# A nanobody against a bacterial plasmid stabilization system protein

This site on a bacterial plasmid stabilization system protein posed a problem of mixed chemistry. A hydrophobic loop lay between a helix and strands rich in lysine and arginine, so a binder had to cover a greasy surface while accommodating the charges beside it.

Target sequence: MPQVIYTEESKQDLVRFANFLVANEAKEQARAVVTVILSHVKKLEEFPLIGRIYPIENKEFRELKIKYGSSGYVCLYSFDPMTDIVLVHAFRHQRELGYSAF

Starting nanobody: EVQLVESGGGVVQPGGSLRLSCAASGFTFSSRWMYWYRQAAGIERELIASITPGGNTAYVKSVKGRFTISRDNSENTMYLQMNSLRAEDTGLYYCATSGDAPSFDEDEKHWGQGTLVTVSS

Structure prediction before any mutation:
């Protein structure tokens, strides 16, 4: 069964989302959004190839959309079938122009 | 209006085969992510297979190697070929579509009515 691993950059992206919500007086939503994101990403253990192919340079990344209320988030990940690892590289909010890691 | 109509369900013996169809209308079929879900009695509906607009497929482990999802964009139809059927494959099979990106979110999808598959001796 594939294992999901988060990069330090992707963890920082989740913190950024939570901090934004706390700064806008939405503390309960900040906790809830991280929980929802983690629960959806965990399903990649069963469906690692579901994401839309998103090529960056010569590498094949994938995107998974995650809805939370009126907001949406995108998970940028890759899957290596040789090691059975899903590597989560970054997240972005749907309104952001790109990923900070790239 | 998006409409999805499943057909091809029925009663089959263990080890048998069935081919399900999902006829689609009301949207540009060739540009959509398409999905098969199944629901056994008393259990939450589960995603079992997906196919991209370009024809790339993904499967849950329990059906990989036995089930084949495919699409015919000229007929606006998605298929599920189910081989080597087992009792645990019994359930209501739904087709679904999403338009902007693949997700696990069910409330972002349009659904068919379902077709019943019963695997029993």
């Amino acid at each position: 069964m594939p294992q999901v691993i988060y990069t330090e950059e992707s963890k920082q992206d989740l913190v950024r989302f939570a901090n934004f919500l706390v700064a806008n007086e939405a503390k309960e939503q900040a906790r809830a959004v991280v929980t929802v994101i983690l629960s959806h990403v965990k399903k990649l253990e069963e469906f690692p190839l579901i994401g839309r192919i998103y090529p960056i340079e010569n590498k094949e990344f994938r995107e998974l959309k995650i809805k939370y209320g009126s907001s949406g988030y995108v998970c940028l990940y890759s899957f290596d079938p040789m090691t059975d690892i899903v590597l989560v590289h970054a997240f972005r909010h749907q309104r952001e122009l790109g990923y900070s890691a790239f | 209006e998006v409409q999805l109509v499943e057909s091809g369900g029925g009663v089959v013996q263990p080890g048998g085969s069935l081919r399900l169809s999902c006829a689609a209308s009301g949207f540009t079929f060739s540009s959509r992510w398409m999905y098969w879900y199944r629901q056994a009695a008393g259990i939450e509906r589960e995603l079992i297979a997906s196919i991209t607009p370009g024809g790339n497929t993904a499967y849950v482990k329990s059906v990989k190697g036995r089930f084949t999802i495919s699409r015919d964009n000229s007929e606006n139809t998605m298929y599920l070929q189910m081989n080597s059927l087992r009792a645990e494959d019994t359930g209501l099979y739904y087709c679904a579509t999403s338009g902007d990106a693949p997700s696990f979110d069910e409330d972002e999808k349009h659904w068919g009515q379902g077709t019943l598959v019963t695997v029993s001796s």

All structures and binding effects described here were computed, not measured. Numbering is sequential along each chain and follows no antibody scheme.

At the start, binder residues Leu47, Ala58 and Val60 lay against target Phe47, and binder Trp33 met target Arg52. CDR3 reached from the target's helix to its Lys65 and Lys67. Each variant was compared with its parent, the best design up to that point.

## CDR3 and its neighbours at the strands and helix

Binder Ser103 rested against target Lys65. When S103T went into the binder, predicted affinity rose, and the variant became the parent. Thr103 made a hydrogen bond to the Lys65 backbone, perhaps because its branched side chain held the hydroxyl in a better orientation.

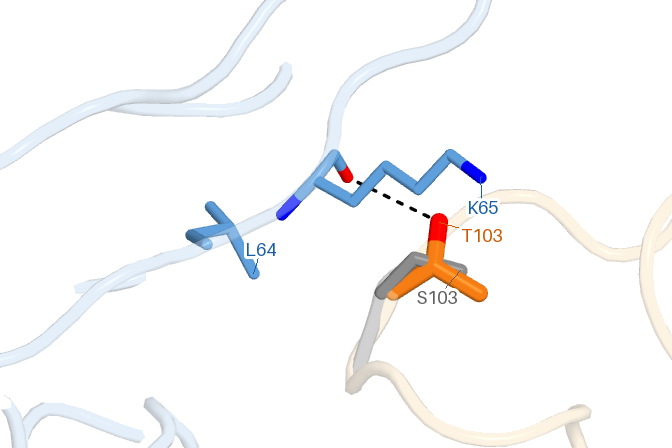
S103T beside target Leu64 and Lys65, with the old side chain gray, the new one orange and target residues blue. These views use one predicted model apiece and draw its polar contacts as dashes; the text counts only contacts that most of the models share.

Y59F/D105H changed binder Tyr59, which grazed target Glu46 and Phe47, and binder Asp105, which lay against target Lys67 and hydrogen-bonded to its backbone. In this mutant, predicted binding was greatly diminished, and no reliable pose emerged. Losing an acid beside the lysine may have hurt, but the mutations were not separated.

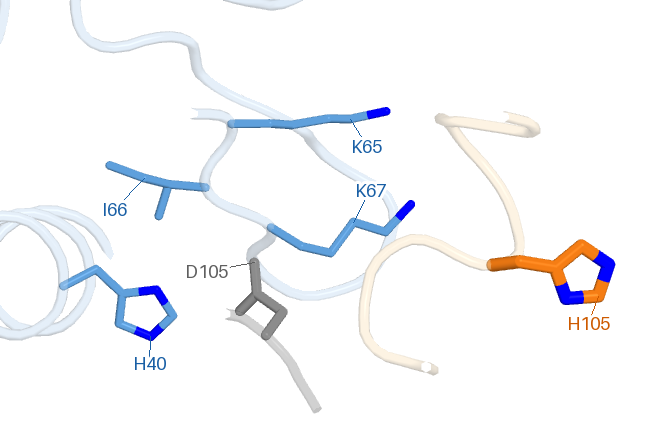
D105H overlaid on the parent's pose, near target His40, Lys65 and Lys67.

D100K/F104L replaced binder Asp100, which made a backbone hydrogen bond with target Arg52, and binder Phe104, nestled among target Lys43, Leu44, Phe47, Ile50 and Leu64. The model said the pair weakened the interface severely, and it could not place the binder with confidence. Positive charge near a basic surface and a smaller hydrophobic side chain were both plausible liabilities.

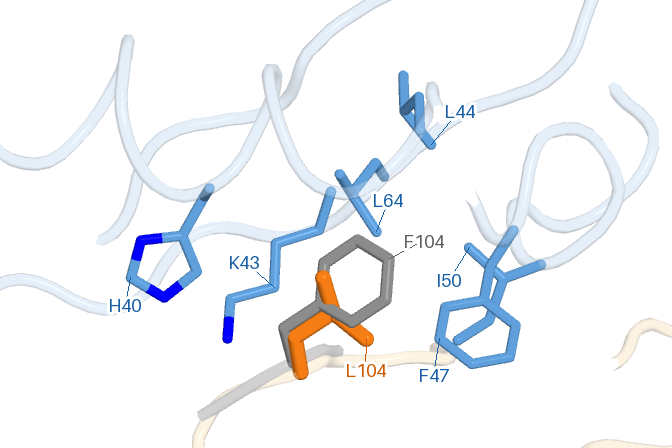
F104L among target His40, Lys43, Leu44, Phe47, Ile50 and Leu64.

D100Y/A101L altered the same aspartate along with binder Ala101, which touched target Lys65. With these in the binder, predicted affinity fell. The pose was uncertain, so crowding by the larger side chains was only a guess.

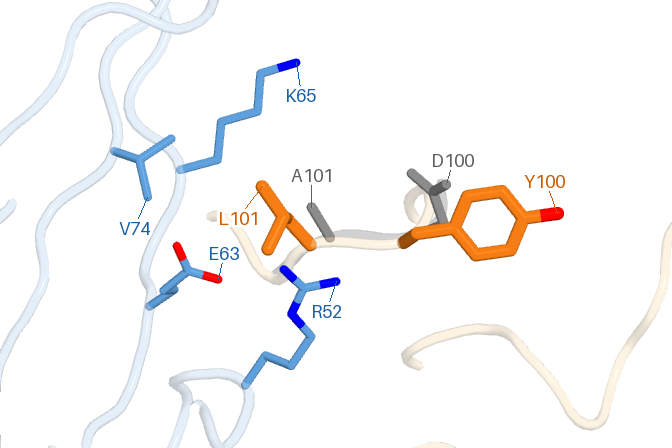
D100Y/A101L near target Arg52, Glu63, Lys65 and Val74.

D100G/F104Y removed the binder side chain near target Arg52 and added a hydroxyl to the ring in the hydrophobic pocket. The mutant's computed binding was much diminished, with no dependable pose. Glycine could have loosened the loop, or the pocket could have resisted a polar group.

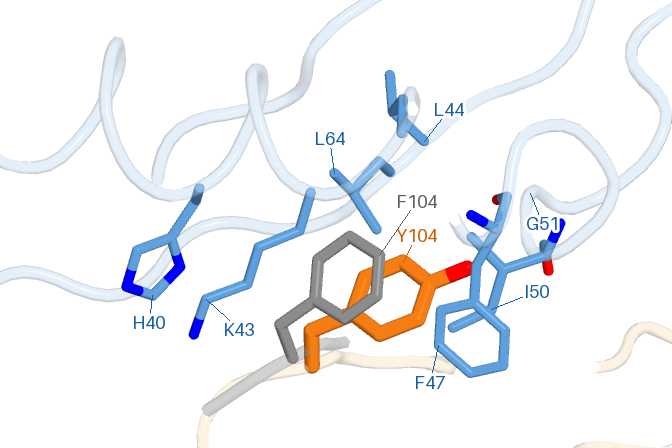
F104Y overlaid on the parent's pose, among target Leu44, Phe47, Ile50 and Leu64.

S50I/D105Y enlarged binder Ser50, a CDR2 residue just reaching target Ile50, and replaced the binder aspartate at target Lys67. According to the model, this weakened the interface greatly. No convincing pose remained to show whether added bulk or lost charge mattered more.

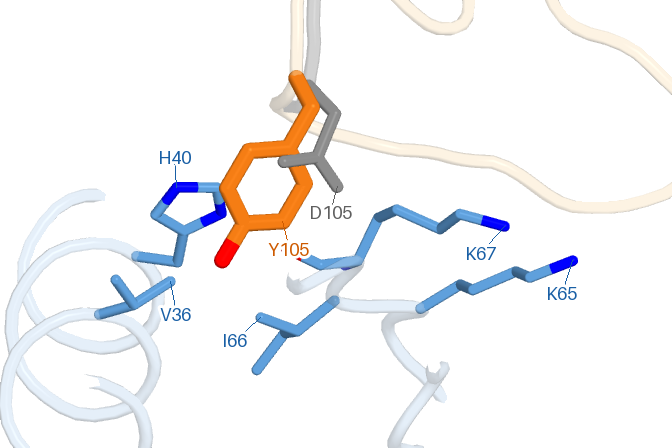
D105Y overlaid on the parent's pose, near target His40, Ile66 and Lys67.

Binder Glu108 also lay against target Lys67. When E108A was introduced alone, predicted affinity fell steeply. Although the binder's placement became uncertain, the result suggested that a long acidic side chain was valuable beside this lysine.

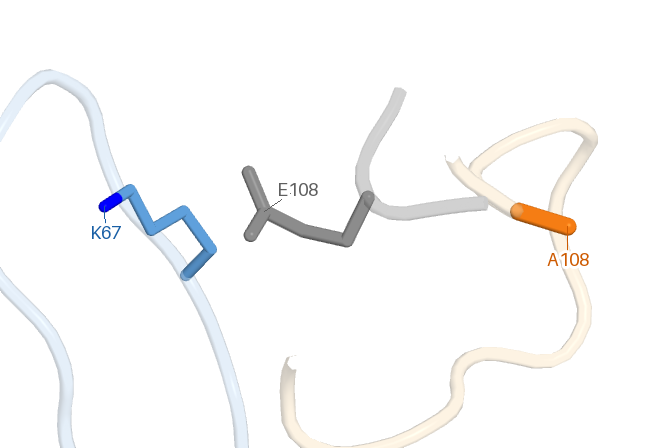
E108A overlaid on the parent's pose, beside target Lys67.

A101G removed the binder methyl group that touched target Lys65. In this mutant, predicted binding was enhanced, and Gly101 was carried forward with Thr103. The glycine itself hardly met Lys65, but binder Asp100 traded its backbone hydrogen bond with target Arg52 for one with Lys65, and formed a salt bridge there too. Binder Ser50 also gained contact with target Phe47. Glycine's backbone freedom probably let the loop settle with its acid facing the lysine.

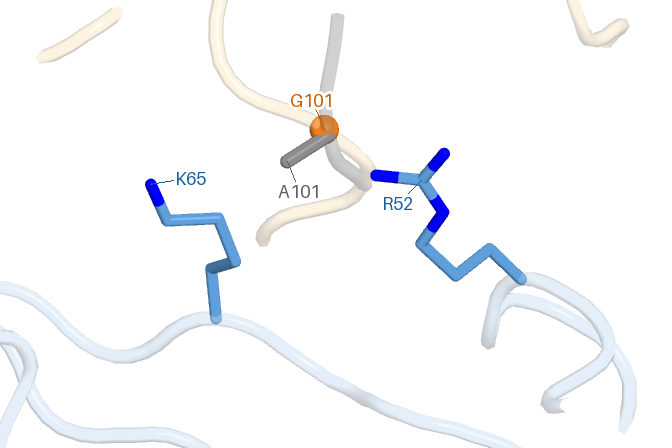
A101G near target Arg52 and Lys65.

## CDR1 and CDR2 over the hydrophobic loop

S50I, now alone, replaced the binder serine resting on target Phe47. The model said it weakened the interface substantially. The isoleucine touched target Phe47 and Ile50, and binder Trp33 gained a hydrogen bond to the latter's backbone. However, binder Ala58, Val60 and Thr103 lost their packing against target Leu49, Phe47 and Lys65, respectively. The extra bulk seemed to wedge the surrounding surfaces apart.

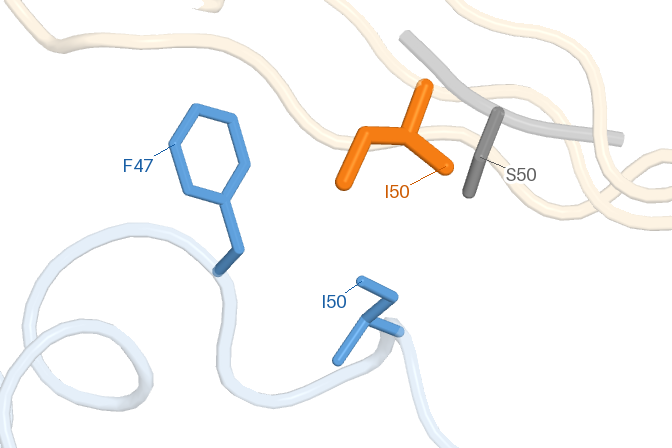
Binder S50I against target Phe47 and Ile50.

A58E/D100E changed binder Ala58, which touched target Phe47 and Leu49, and lengthened the acid paired with target Lys65. When both went in, predicted affinity rose, giving a new parent. Binder Glu58 contacted target Phe47, Pro48 and Leu49 and hydrogen-bonded to the backbone of Leu49 and Ile50, while binder Glu100 kept the aspartate's interactions. Binder Trp33 gained a hydrogen bond to the target Ile50 backbone, and binder Phe104 reached target His40. Even a greasy loop has polar backbone groups, and satisfying them may explain the gain, though neither mutation was tested alone.

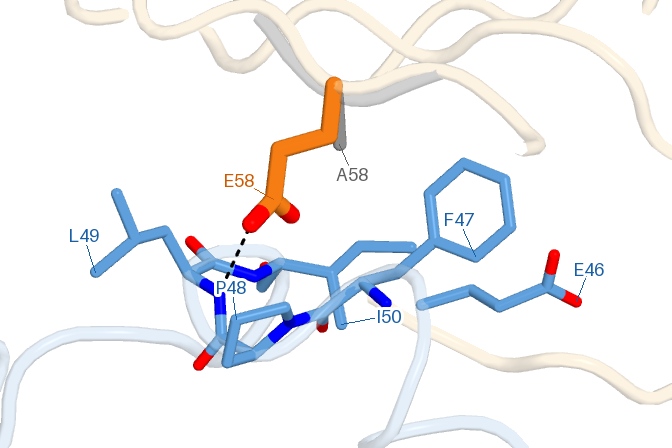
A58E beside target Glu46 through Ile50, with the old binder overlaid on the new pose.

Y35N shortened binder Tyr35 in CDR1, which only brushed target Ile50. The mutant's predicted binding was sharply diminished, and its pose was unresolved. So light a contact did not explain the loss; the ring may have supported neighbouring binder residues.

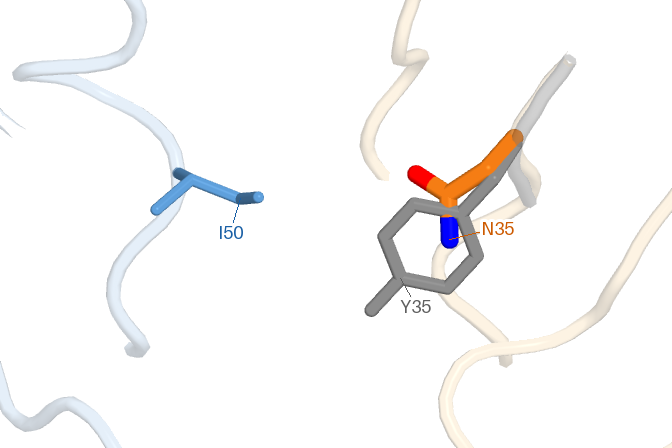
Y35N overlaid on the parent's pose, near target Ile50.

W33H replaced the binder tryptophan that lay across target Ile50 and Arg52 and hydrogen-bonded to the Ile50 backbone. In the model, this weakened the interface greatly. Histidine kept the hydrogen bond but lost the packing, and binder Val60 parted from target Glu46. The broad indole surface apparently supplied something the bond alone could not.

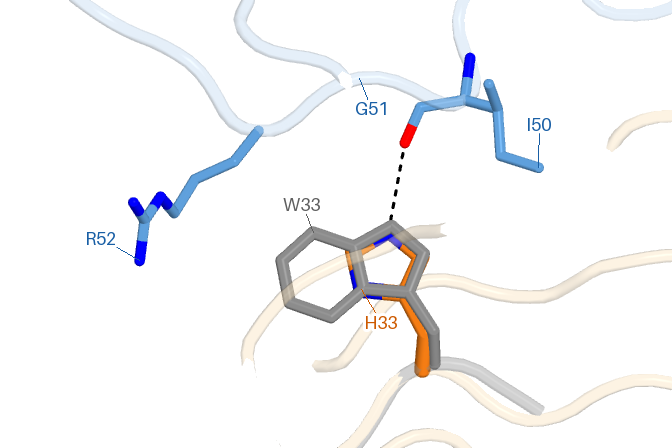
W33H beside target Ile50, Gly51 and Arg52.

## The pocket and the surrounding acids

F104Y/E108T changed the binder's pocket phenylalanine and its Glu108, by then salt-bridged to target Lys67. When the pair was put in, predicted affinity fell a long way, leaving no trustworthy pose. Losing the acid could have sufficed, as E108A suggested, so the tyrosine's share was unclear.

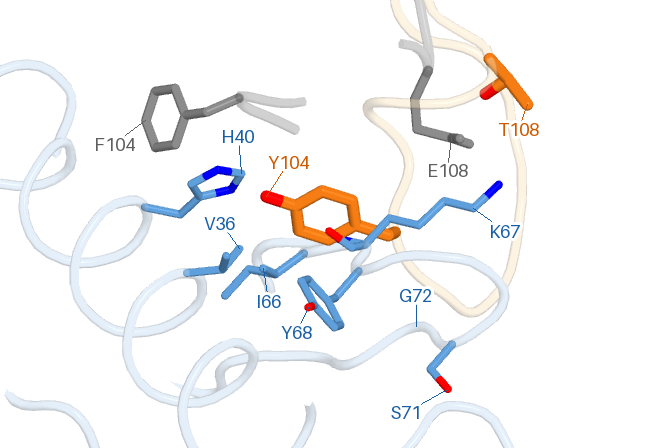
F104Y/E108T overlaid on the parent's pose, near target His40, Ile66, Lys67 and Tyr68.

E58M/G101D replaced the binder glutamate bonded to the backbone of target Leu49 and Ile50, and the binder glycine that skimmed target Arg52. This mutant's computed binding was greatly diminished, and it could not be placed reliably. Methionine lacks the carboxylate that made those bonds, and aspartate may have restricted CDR3.

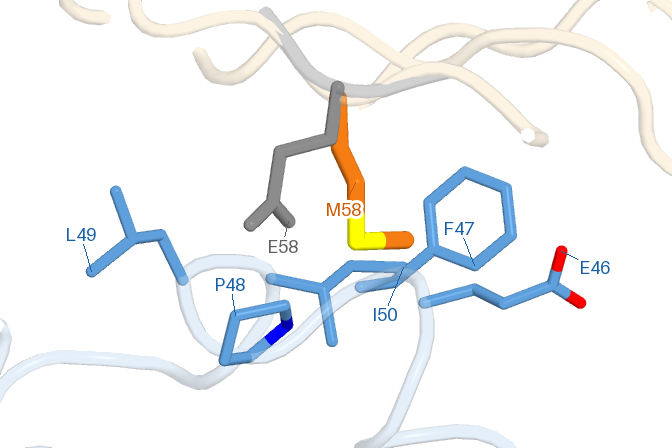
E58M overlaid on the parent's pose, beside target Glu46 through Ile50.

E58D/E100D shortened the binder acids at the target's loop backbone and Lys65. The model said this strengthened the interface, and the variant became the parent. Asp58 gave up target Pro48 but kept the backbone hydrogen bonds, and Asp100 retained its Lys65 interactions. Binder Ser50 and Thr52 now packed against target Ile50, and binder Asn56 against target Leu49. A shorter acid at 58 may have drawn CDR2 closer, although the two mutations' effects could not be separated.

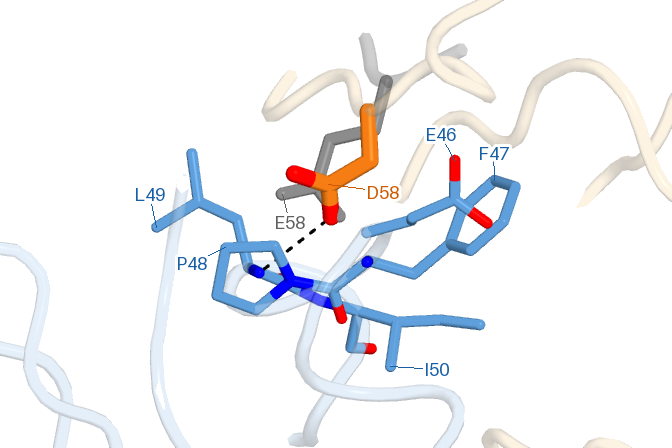
E58D beside target Glu46 through Ile50.

S50G/F104L trimmed binder Ser50, which touched target Phe47 and Ile50, and binder Phe104, which spanned the pocket from target His40 to Leu64. With both introduced, predicted affinity fell heavily. Glycine scarcely reached the loop, and leucine retained only target Lys43 and Leu64. Binder Asp105 gained a hydrogen bond to target His40, but binder Asp100 and Pro102 lost packing against target Lys65 and Ile50, respectively. Together, the smaller residues probably left the interface underfilled.

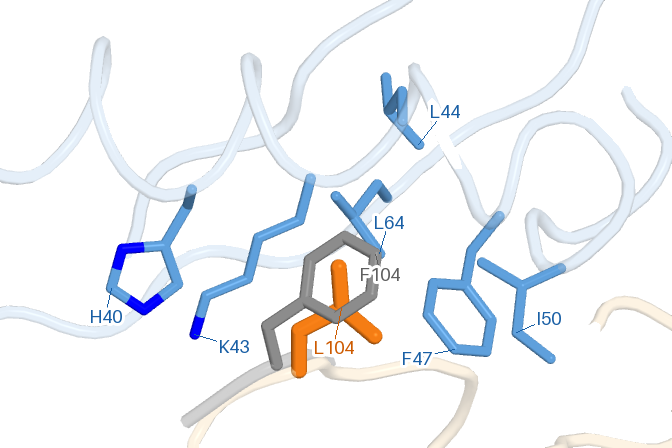
F104L among target His40, Lys43, Leu44, Phe47, Ile50 and Leu64.

## The whole interface

The best design was the E58D/E100D variant. With position 100 back at aspartate, it differed from the start by A58D/A101G/S103T. Its predicted binding was far better than the starting nanobody's, and its interface was modelled with confidence.

Final sequence: EVQLVESGGGVVQPGGSLRLSCAASGFTFSSRWMYWYRQAAGIERELIASITPGGNTDYVKSVKGRFTISRDNSENTMYLQMNSLRAEDTGLYYCATSGDGPTFDEDEKHWGQGTLVTVSS

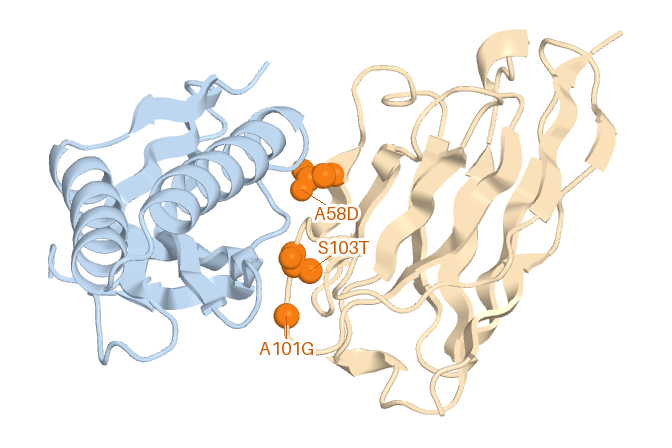
The final complex, with the target pale blue, the binder pale orange and side chains that differ from the start as orange spheres.

On the hydrophobic side, the predictions favored a binder with Phe104 in the pocket, Trp33 across target Ile50 and Arg52, and Tyr35 alongside. The case for Phe104 rested on its contacts and on paired mutations. In CDR2, they favored a small serine at 50 and an acid at 58, aspartate in the best design, to hydrogen-bond with the target's loop backbone.

Along the strands, they favored an acid at binder position 100, a flexible glycine at 101 and threonine at 103, with the unchanged Pro102 pairing backbone to backbone with target Lys65. Target Lys67 was best served by binder Glu108 and, less certainly, Asp105. The changes to avoid, by these predictions, were adding bulk at binder position 50, shrinking the aromatic side chains, and removing the acids that faced the target's lysines and backbone.